Student: The target is an exosome protein from a Nitrososphaerota archaeon: MAGNEIQSVEVSFFVHATEDESRLVRAVSSFFSLSEPEVEALEGHFGNRISHVTFRVTREGAARLFSRIVALLSGEETVAILGDRGRNIDERGALYLRFSKQELLAGRLVLAENDPVRLKLKPRGYLKGDPATFYAARLGRHPH

The starting binder is a nanobody, numbered sequentially along its chain: EVQLVESGGGLVQAGGSLRLSCVASGITIEGDAMAWYRQPPGNERDWVATIVDSITLYADSVKGRFTVSRDNAKNTLYLQMNSLEPEDTATYYCWDYDIEIWGQGTLVTVSS

The predicted pose of the binder on its target:
Amino acid sequence: MAGNEIQSVEVSFFVHATEDESRLVRAVSSFFSLSEPEVEALEGHFGNRISHVTFRVTREGAARLFSRIVALLSGEETVAILGDRGRNIDERGALYLRFSKQELLAGRLVLAENDPVRLKLKPRGYLKGDPATFYAARLGRHPH
Amino acid sequence: EVQLVESGGGLVQAGGSLRLSCVASGITIEGDAMAWYRQPPGNERDWVATIVDSITLYADSVKGRFTVSRDNAKNTLYLQMNSLEPEDTATYYCWDYDIEIWGQGTLVTVSS
């Protein structure tokens, strides 16, 4: 299975004071079939706050999530992800994907750089060779 | 390897200033949400400041005295600390919310 080489996926995002936390959590959780998140509140004395929301998925769940992401990405999006390897793939082989919060609220998966829903994918074990080549082979597996 | 390395700490008199640097290697940090934390001697880590996109948020104890910023060309996060007080004495750590790693810390000692 395409995703069985992925050990874990972390899905995280920030919730700003002007945003509806419950709505965002439900939308992201529903879109990716996630369980309960961890929430860290960053708050000053006078009510300014940002929440950092994190979902963690391991093993079979992570494999299914990766496979679903691969199926949803366009060829153009795949090229964009692989083209910025210094930002999207680290030396340990982790893959970082960033999607629009607003598009996810509308049920769509769209790449975004500003205030995204972030996915950190860790491969199972260590990777031989270039991590970018590893992901190019897996992200390029689109059905005909 | 992916690392965050803090520097710029040292001994400074109360009222003084320091600029801390956190240099990333092994990945580009441009666009990442990042934070500074500090651990006073014998205490837990306390949140200091966070930067998300263009938004900065500060703990009340440092607001108006500390400024977080970044230089993407140098893959570096900064903490400018002004009007330092003895209560600011701590080991300062940077944290990247995307990568989820800590730096090793840089010690700041503020004498009266």
């Amino acid at each position: 299975m395409a995703g069985n080489e992925i050990q874990s996926v972390e899905v995280s995002f920030f919730v700003h004071a002007t945003e509806d936390e419950s709505r965002l959590v439900r939308a992201v959780s529903s879109f990716f079939s996630l369980s309960e998140p961890e929430v860290e509140a960053l708050e000053g004395h006078f009510g300014n706050r940002i929440s950092h929301v994190t979902f963690r998925v391991t093993r079979e769940g992570a494999a299914r999530l990766f496979s679903r992401i691969v199926a949803l990405l366009s060829g153009e999006e795949t090229v964009a992800i692989l083209g910025d390897r210094g930002r999207n793939i680290d030396e340990r082989g982790a893959l970082y994907l960033r999607f629009s919060k607003q598009e996810l609220l509308a049920g769509r998966l769209v790449l975004a750089e500003n205030d995204p829903v972030r996915l950190k994918l860790k491969p199972r074990g260590y990777l031989k060779g270039d991590p970018a080549t590893f992901y190019a082979a897996r992200l390029g597996r689109h059905p005909h | 390897e992916v690392q965050l390395v803090e520097s710029g700490g040292g001994l400074v008199q109360a009222g003084g200033s320091l600029r801390l640097s956190c240099v990333a290697s092994g990945i580009t940090i441009e666009g990442d949400a990042m934070a500074w934390y500090r651990q006073p001697p014998g205490n837990e880590r306390d949140w200091v400041a966070t930067i998300v996109d263009s938004i900065t948020l500060y703990a009340d104890s440092v607001k108006g005295r500390f400024t977080v910023s970044r230089d993407n060309a140098k893959n570096t996060l900064y903490l400018q600390m002004n009007s330092l007080e003895p209560e600011d004495t701590a080991t300062y750590y940077c944290w990247d919310y995307d990568i989820e790693i800590w730096g090793q810390g840089t010690l700041v000692t503020v004498s009266s």

Where do they meet?

Tutor: Mostly along the target's strands. The binder's CDR2 covers target Phe14, His16 and Leu42, while CDR3 reaches Tyr96, Arg118 and Lys120. In CDR1, Asp32 forms a salt bridge with the target's helical Arg87. Every structure and outcome here is predicted, not measured.

Student: What affinity change is expected with tyrosine in place of the binder's Gly26?

Tutor: A large decrease, with no reliable pose. This CDR1 glycine has no steady target contact, so contacts don't explain it; the loop may need glycine's flexibility.

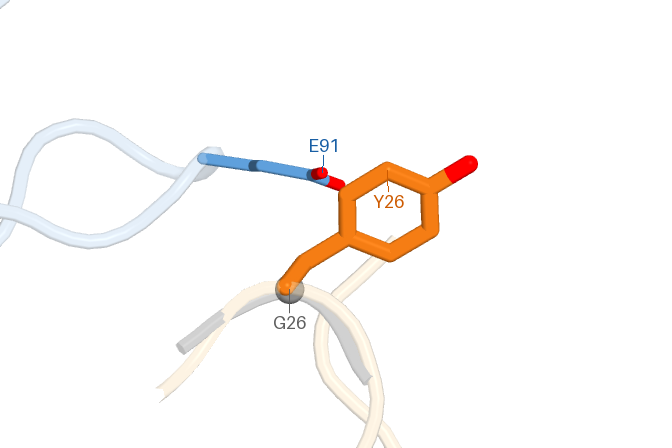
Tyrosine replacing Gly26 near target Glu91, overlaid on the earlier pose, with the old side chain gray, the new orange and target residues blue. These views use one predicted model apiece and draw its polar contacts as dashes; the description keeps to bonds found in a majority of the models.

Student: True or false: tyrosine in place of Ile99 costs binding.

Tutor: False; predicted binding improves. This CDR3 position still packs against target Tyr96 and keeps its backbone hydrogen bond to Lys120. Tyrosine adds hydrogen bonds to target Arg98 and the Arg87 backbone, probably outweighing binder Ile27's lost packing on Arg87. This mutant becomes the working design.

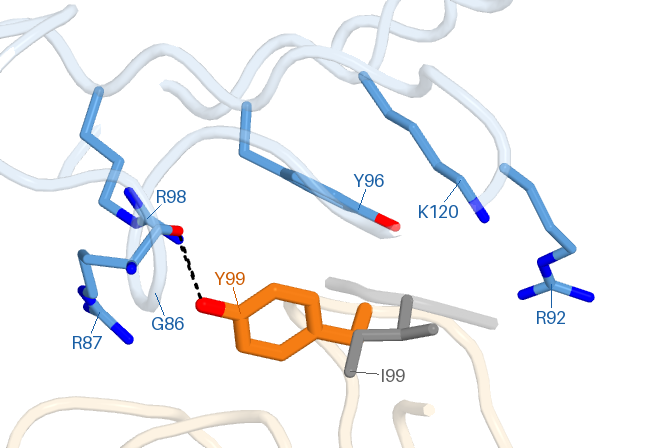
Tyrosine replacing Ile99, with target Arg87, Tyr96, Arg98 and Lys120.

Student: How does aspartate in place of Glu100 affect affinity?

Tutor: Predicted affinity falls, and the pose becomes uncertain. In CDR3, Glu100 forms a salt bridge with target Arg118, despite lying near the like-charged Glu10. Aspartate keeps the charge but may lack the reach.

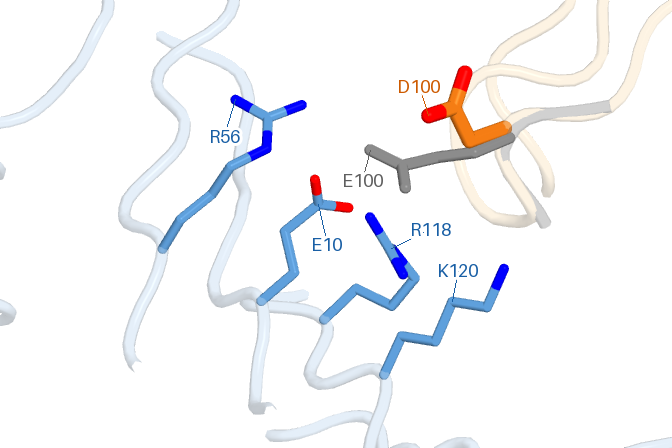
Aspartate replacing Glu100, overlaid on the earlier pose, with target Glu10, Arg118 and Lys120.

Student: Explain what tryptophan in place of Thr50 does.

Tutor: It severely impairs modelled binding, leaving no dependable pose. This CDR2 threonine rests against target Leu42, where a double ring probably cannot fit.

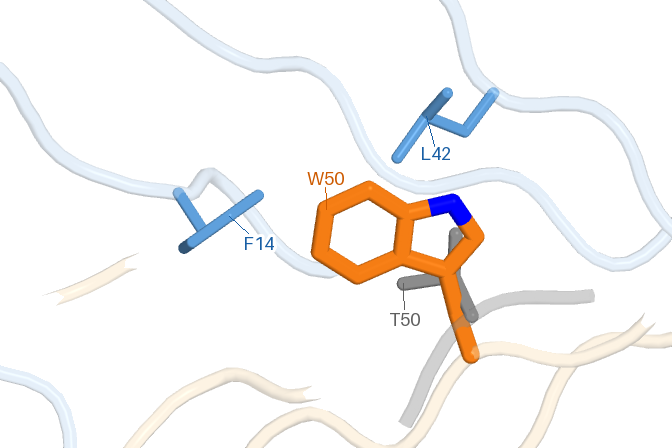
Tryptophan replacing Thr50, with target Phe14 and Leu42.

Student: What change is expected from asparagine in place of Leu57?

Tutor: A decrease. In CDR2, leucine touches target Leu42, Asn48 and Ile50; asparagine keeps only Ile50. CDR3 contacts shift too, with Tyr99 losing its bond to target Lys120. A polar amide seems a poor match for this largely hydrophobic patch.

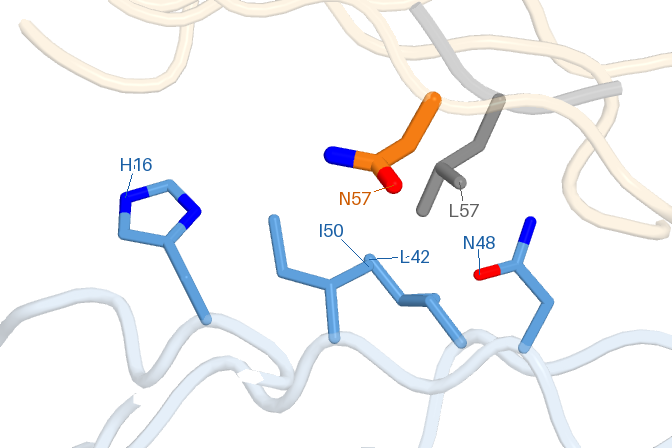
Asparagine replacing Leu57, with target Leu42, Asn48 and Ile50.

Student: True or false: asparagine in place of Asp98 weakens binding.

Tutor: False; a gain is predicted, and the swap joins the working design. This CDR3 residue trades its salt bridge with target Arg98 for a hydrogen bond and still bonds to Arg118 through the backbone. Binder Tyr97 gains a backbone bond to Arg118, while binder Glu1 loses one to Glu91. The contacts don't clearly explain the gain, but the charge appears dispensable.

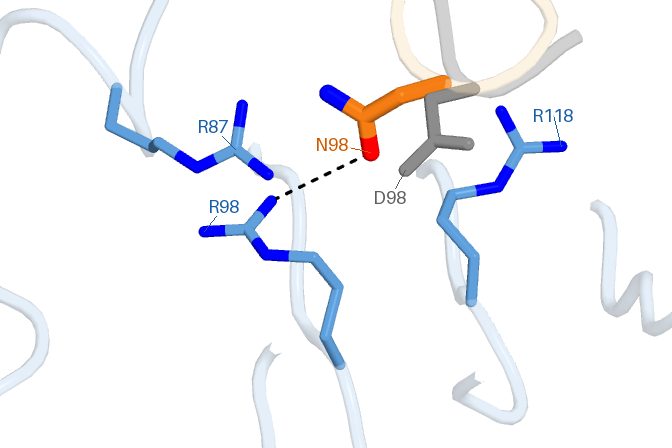
Asparagine replacing Asp98, with target Arg87, Arg98 and Arg118.

Student: With Asn98 present, evaluate aspartate in place of Glu100 again.

Tutor: Predicted affinity drops sharply. Glutamate now bridges both target Arg118 and Lys120. The mutant adopts a different pose, where aspartate merely grazes target Lys128. Again, length seems to matter.

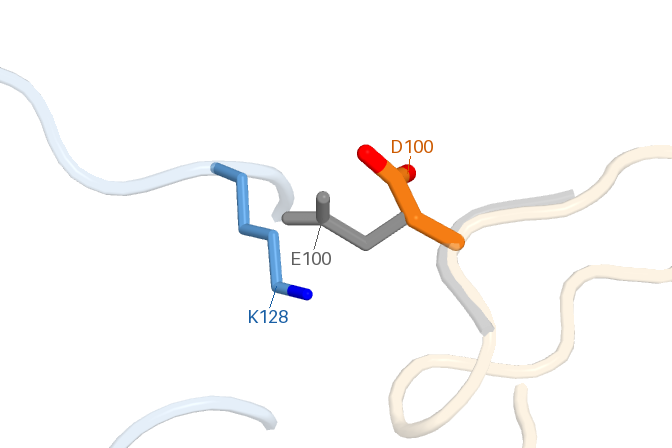
Aspartate replacing Glu100 near target Lys128, with the old binder overlaid on the new pose.

Student: What does serine in place of Glu30 do?

Tutor: It enhances predicted binding, so the working design takes it up. This CDR1 glutamate has no consistent contact and serine only brushes target Arg87, so the contacts leave the gain unexplained.

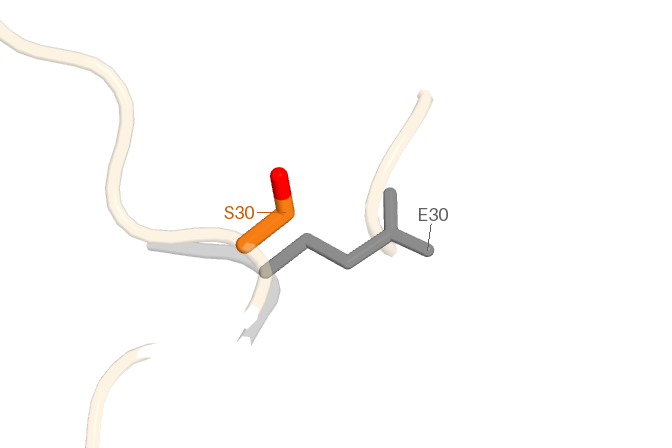
Serine replacing Glu30, with no target residue close enough to draw.

Student: What is the expected change with leucine in place of Ala33?

Tutor: A large decrease, with no trustworthy pose. This CDR1 alanine sits against target Phe14, apparently with little room for more than a methyl group.

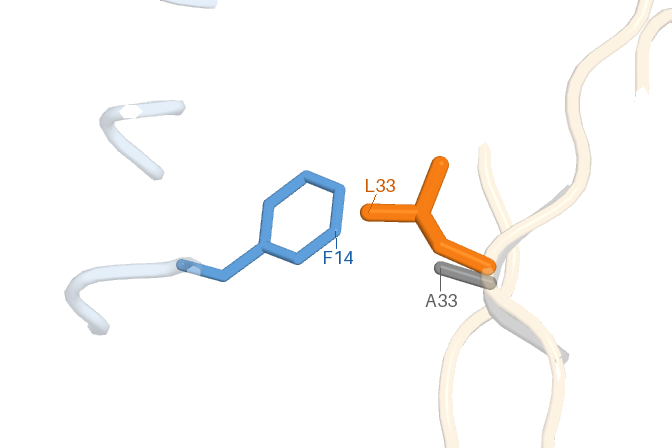
Leucine replacing Ala33, overlaid on the earlier pose, with target Phe14.

Student: True or false: aspartate in place of Ile27, together with glutamine in place of Glu100, costs binding.

Tutor: True; the computed loss is large, and no convincing pose emerges. In CDR1, Ile27 only skims target Gly86, whereas Glu100 has a salt bridge to Lys120 that neutral glutamine cannot make. That may contribute, but the two swaps can't be separated.

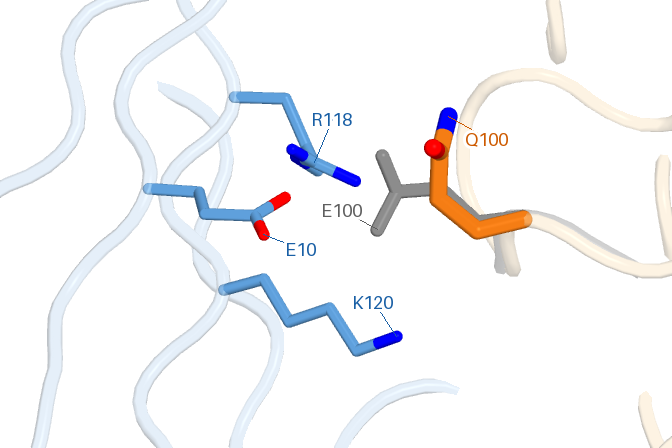
Glutamine replacing Glu100, overlaid on the earlier pose, with target Glu10, Arg118 and Lys120.

Student: Evaluate threonine in place of Tyr99.

Tutor: Modelled affinity falls steeply, without a settled pose. Tyrosine lies against target Tyr96 while hydrogen bonding to Arg87. Threonine has a hydroxyl too, but is probably too short to do both.

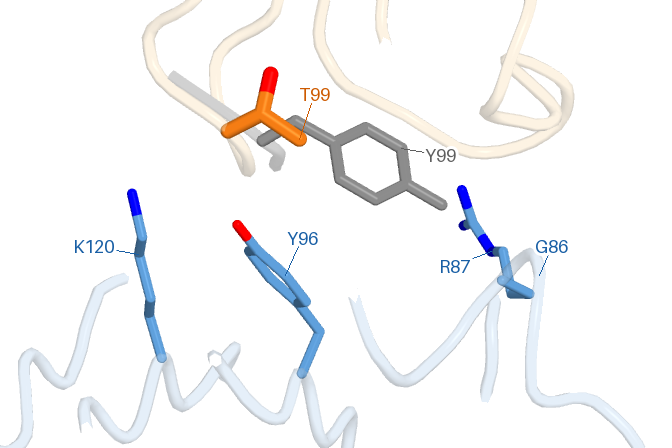
Threonine replacing Tyr99, overlaid on the earlier pose, with target Arg87, Tyr96 and Lys120.

Student: And what does glutamine in place of Tyr99 do?

Tutor: It also badly impairs predicted binding, with the pose unresolved. Glutamine is longer and can hydrogen bond, yet the original isoleucine held a pose. That suggests hydrophobic bulk against target Tyr96 matters, with tyrosine's polar tip a bonus.

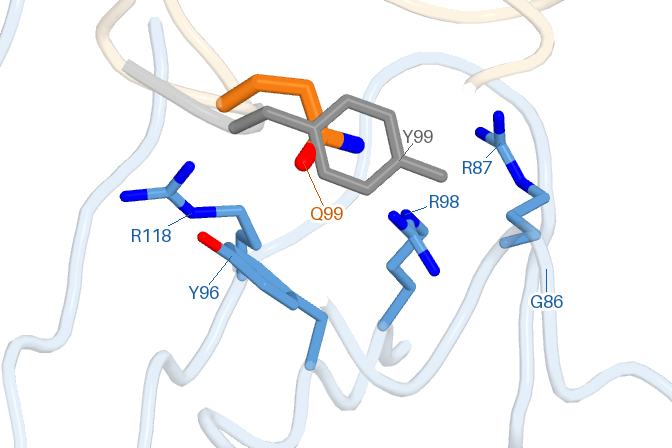
Glutamine replacing Tyr99, with target Arg87, Tyr96 and Arg98.

Student: What affinity change is expected with arginine in place of Tyr97?

Tutor: A large decrease, and no firm pose. This CDR3 tyrosine packs against target Phe14 and His52. A flexible, charged chain presumably fits those rings poorly.

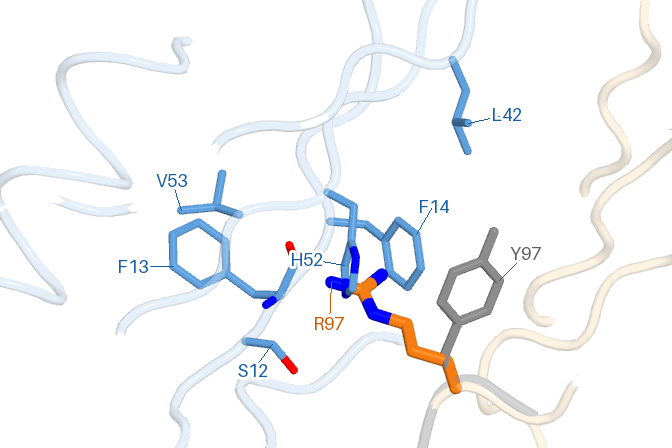
Arginine replacing Tyr97, overlaid on the earlier pose, with target Phe14, Leu42 and His52.

Student: True or false: glutamine in place of Tyr97 loses binding.

Tutor: True, heavily so in the prediction, again without a reliable pose. Since a neutral replacement also fares badly, losing the ring against target Phe14 and His52 is the likelier cause.

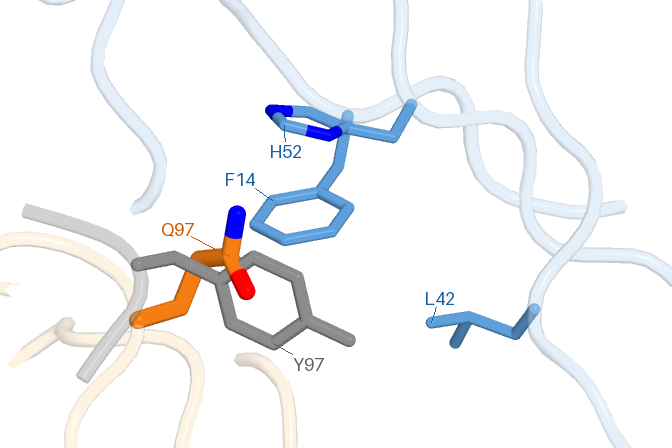
Glutamine replacing Tyr97, with target Phe14, Leu42 and His52.

Student: Evaluate isoleucine in place of Thr50 together with tryptophan in place of Tyr58.

Tutor: Predicted affinity increases, and both CDR2 swaps enter the working design. Isoleucine keeps the contact with target Leu42, offering a more hydrophobic surface. Tyr58 only skirts target Glu43, Gly44 and His45, whereas Trp58 makes a backbone-to-backbone hydrogen bond with His45, which binder Asp60 now also packs against. Neither swap can be credited alone.

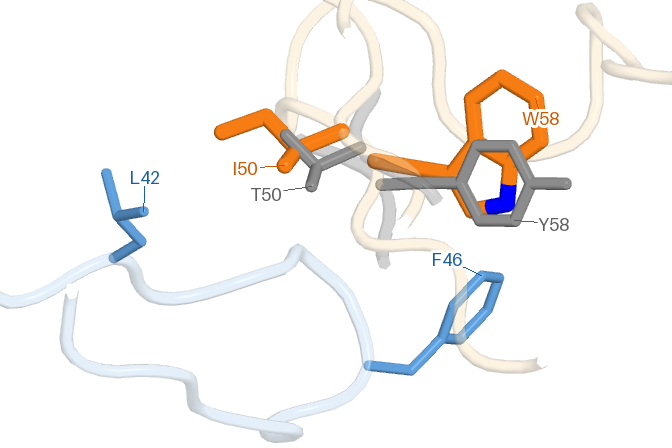
Isoleucine replacing Thr50 and tryptophan replacing Tyr58, with target Leu42 and Phe46.

Student: Explain what arginine in place of Ala33 does.

Tutor: It greatly impairs predicted binding, leaving no credible pose. Like leucine, arginine probably crowds the spot where alanine meets target Phe14.

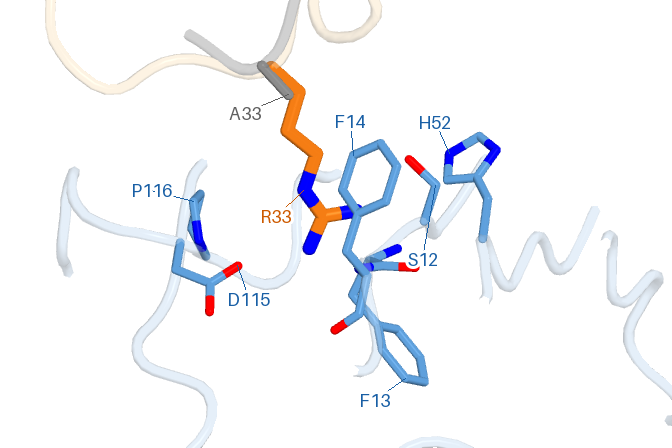
Arginine replacing Ala33, overlaid on the earlier pose, with target Phe14 and His52.

Student: Which design comes out best?

Tutor: The one carrying Ser30, Ile50, Trp58, Asn98 and Tyr99, with a confident interface and far better predicted binding than the start: EVQLVESGGGLVQAGGSLRLSCVASGITISGDAMAWYRQPPGNERDWVAIIVDSITLWADSVKGRFTVSRDNAKNTLYLQMNSLEPEDTATYYCWDYNYEIWGQGTLVTVSS

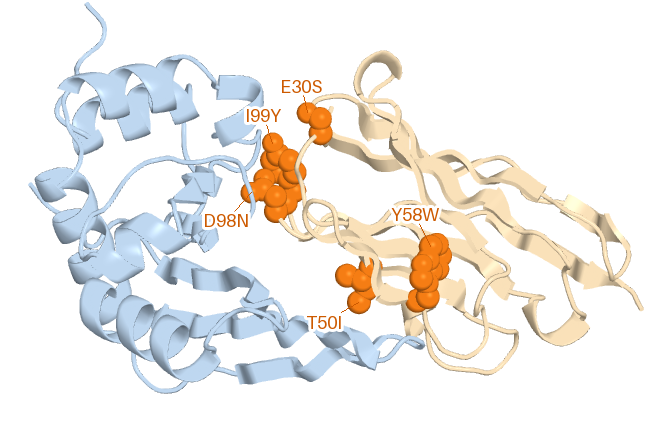
The final complex, target pale blue and binder pale orange, with changed side chains as orange spheres.

Student: So what does this target want from a binder?

Tutor: The predictions favor close packing on its strands, flanked by polar contacts. Target Phe14 suits a small residue at binder position 33 and an aromatic ring at 97. Target Leu42 suits medium-sized hydrophobic residues at binder positions 50 and 57, with Trp58's backbone meeting the target's His45 loop nearby.

In CDR3, they favor neutral asparagine at 98, tyrosine at 99 to span target Tyr96 and Arg87, and glutamate at 100 to reach target Arg118 and Lys120. In CDR1, they favor Gly26 and Ser30, though contacts don't say why.

They argue against enlarging the binder's Ala33, putting tryptophan at 50, shortening Glu100, or replacing Leu57, Tyr97 or Tyr99 with polar, non-aromatic side chains.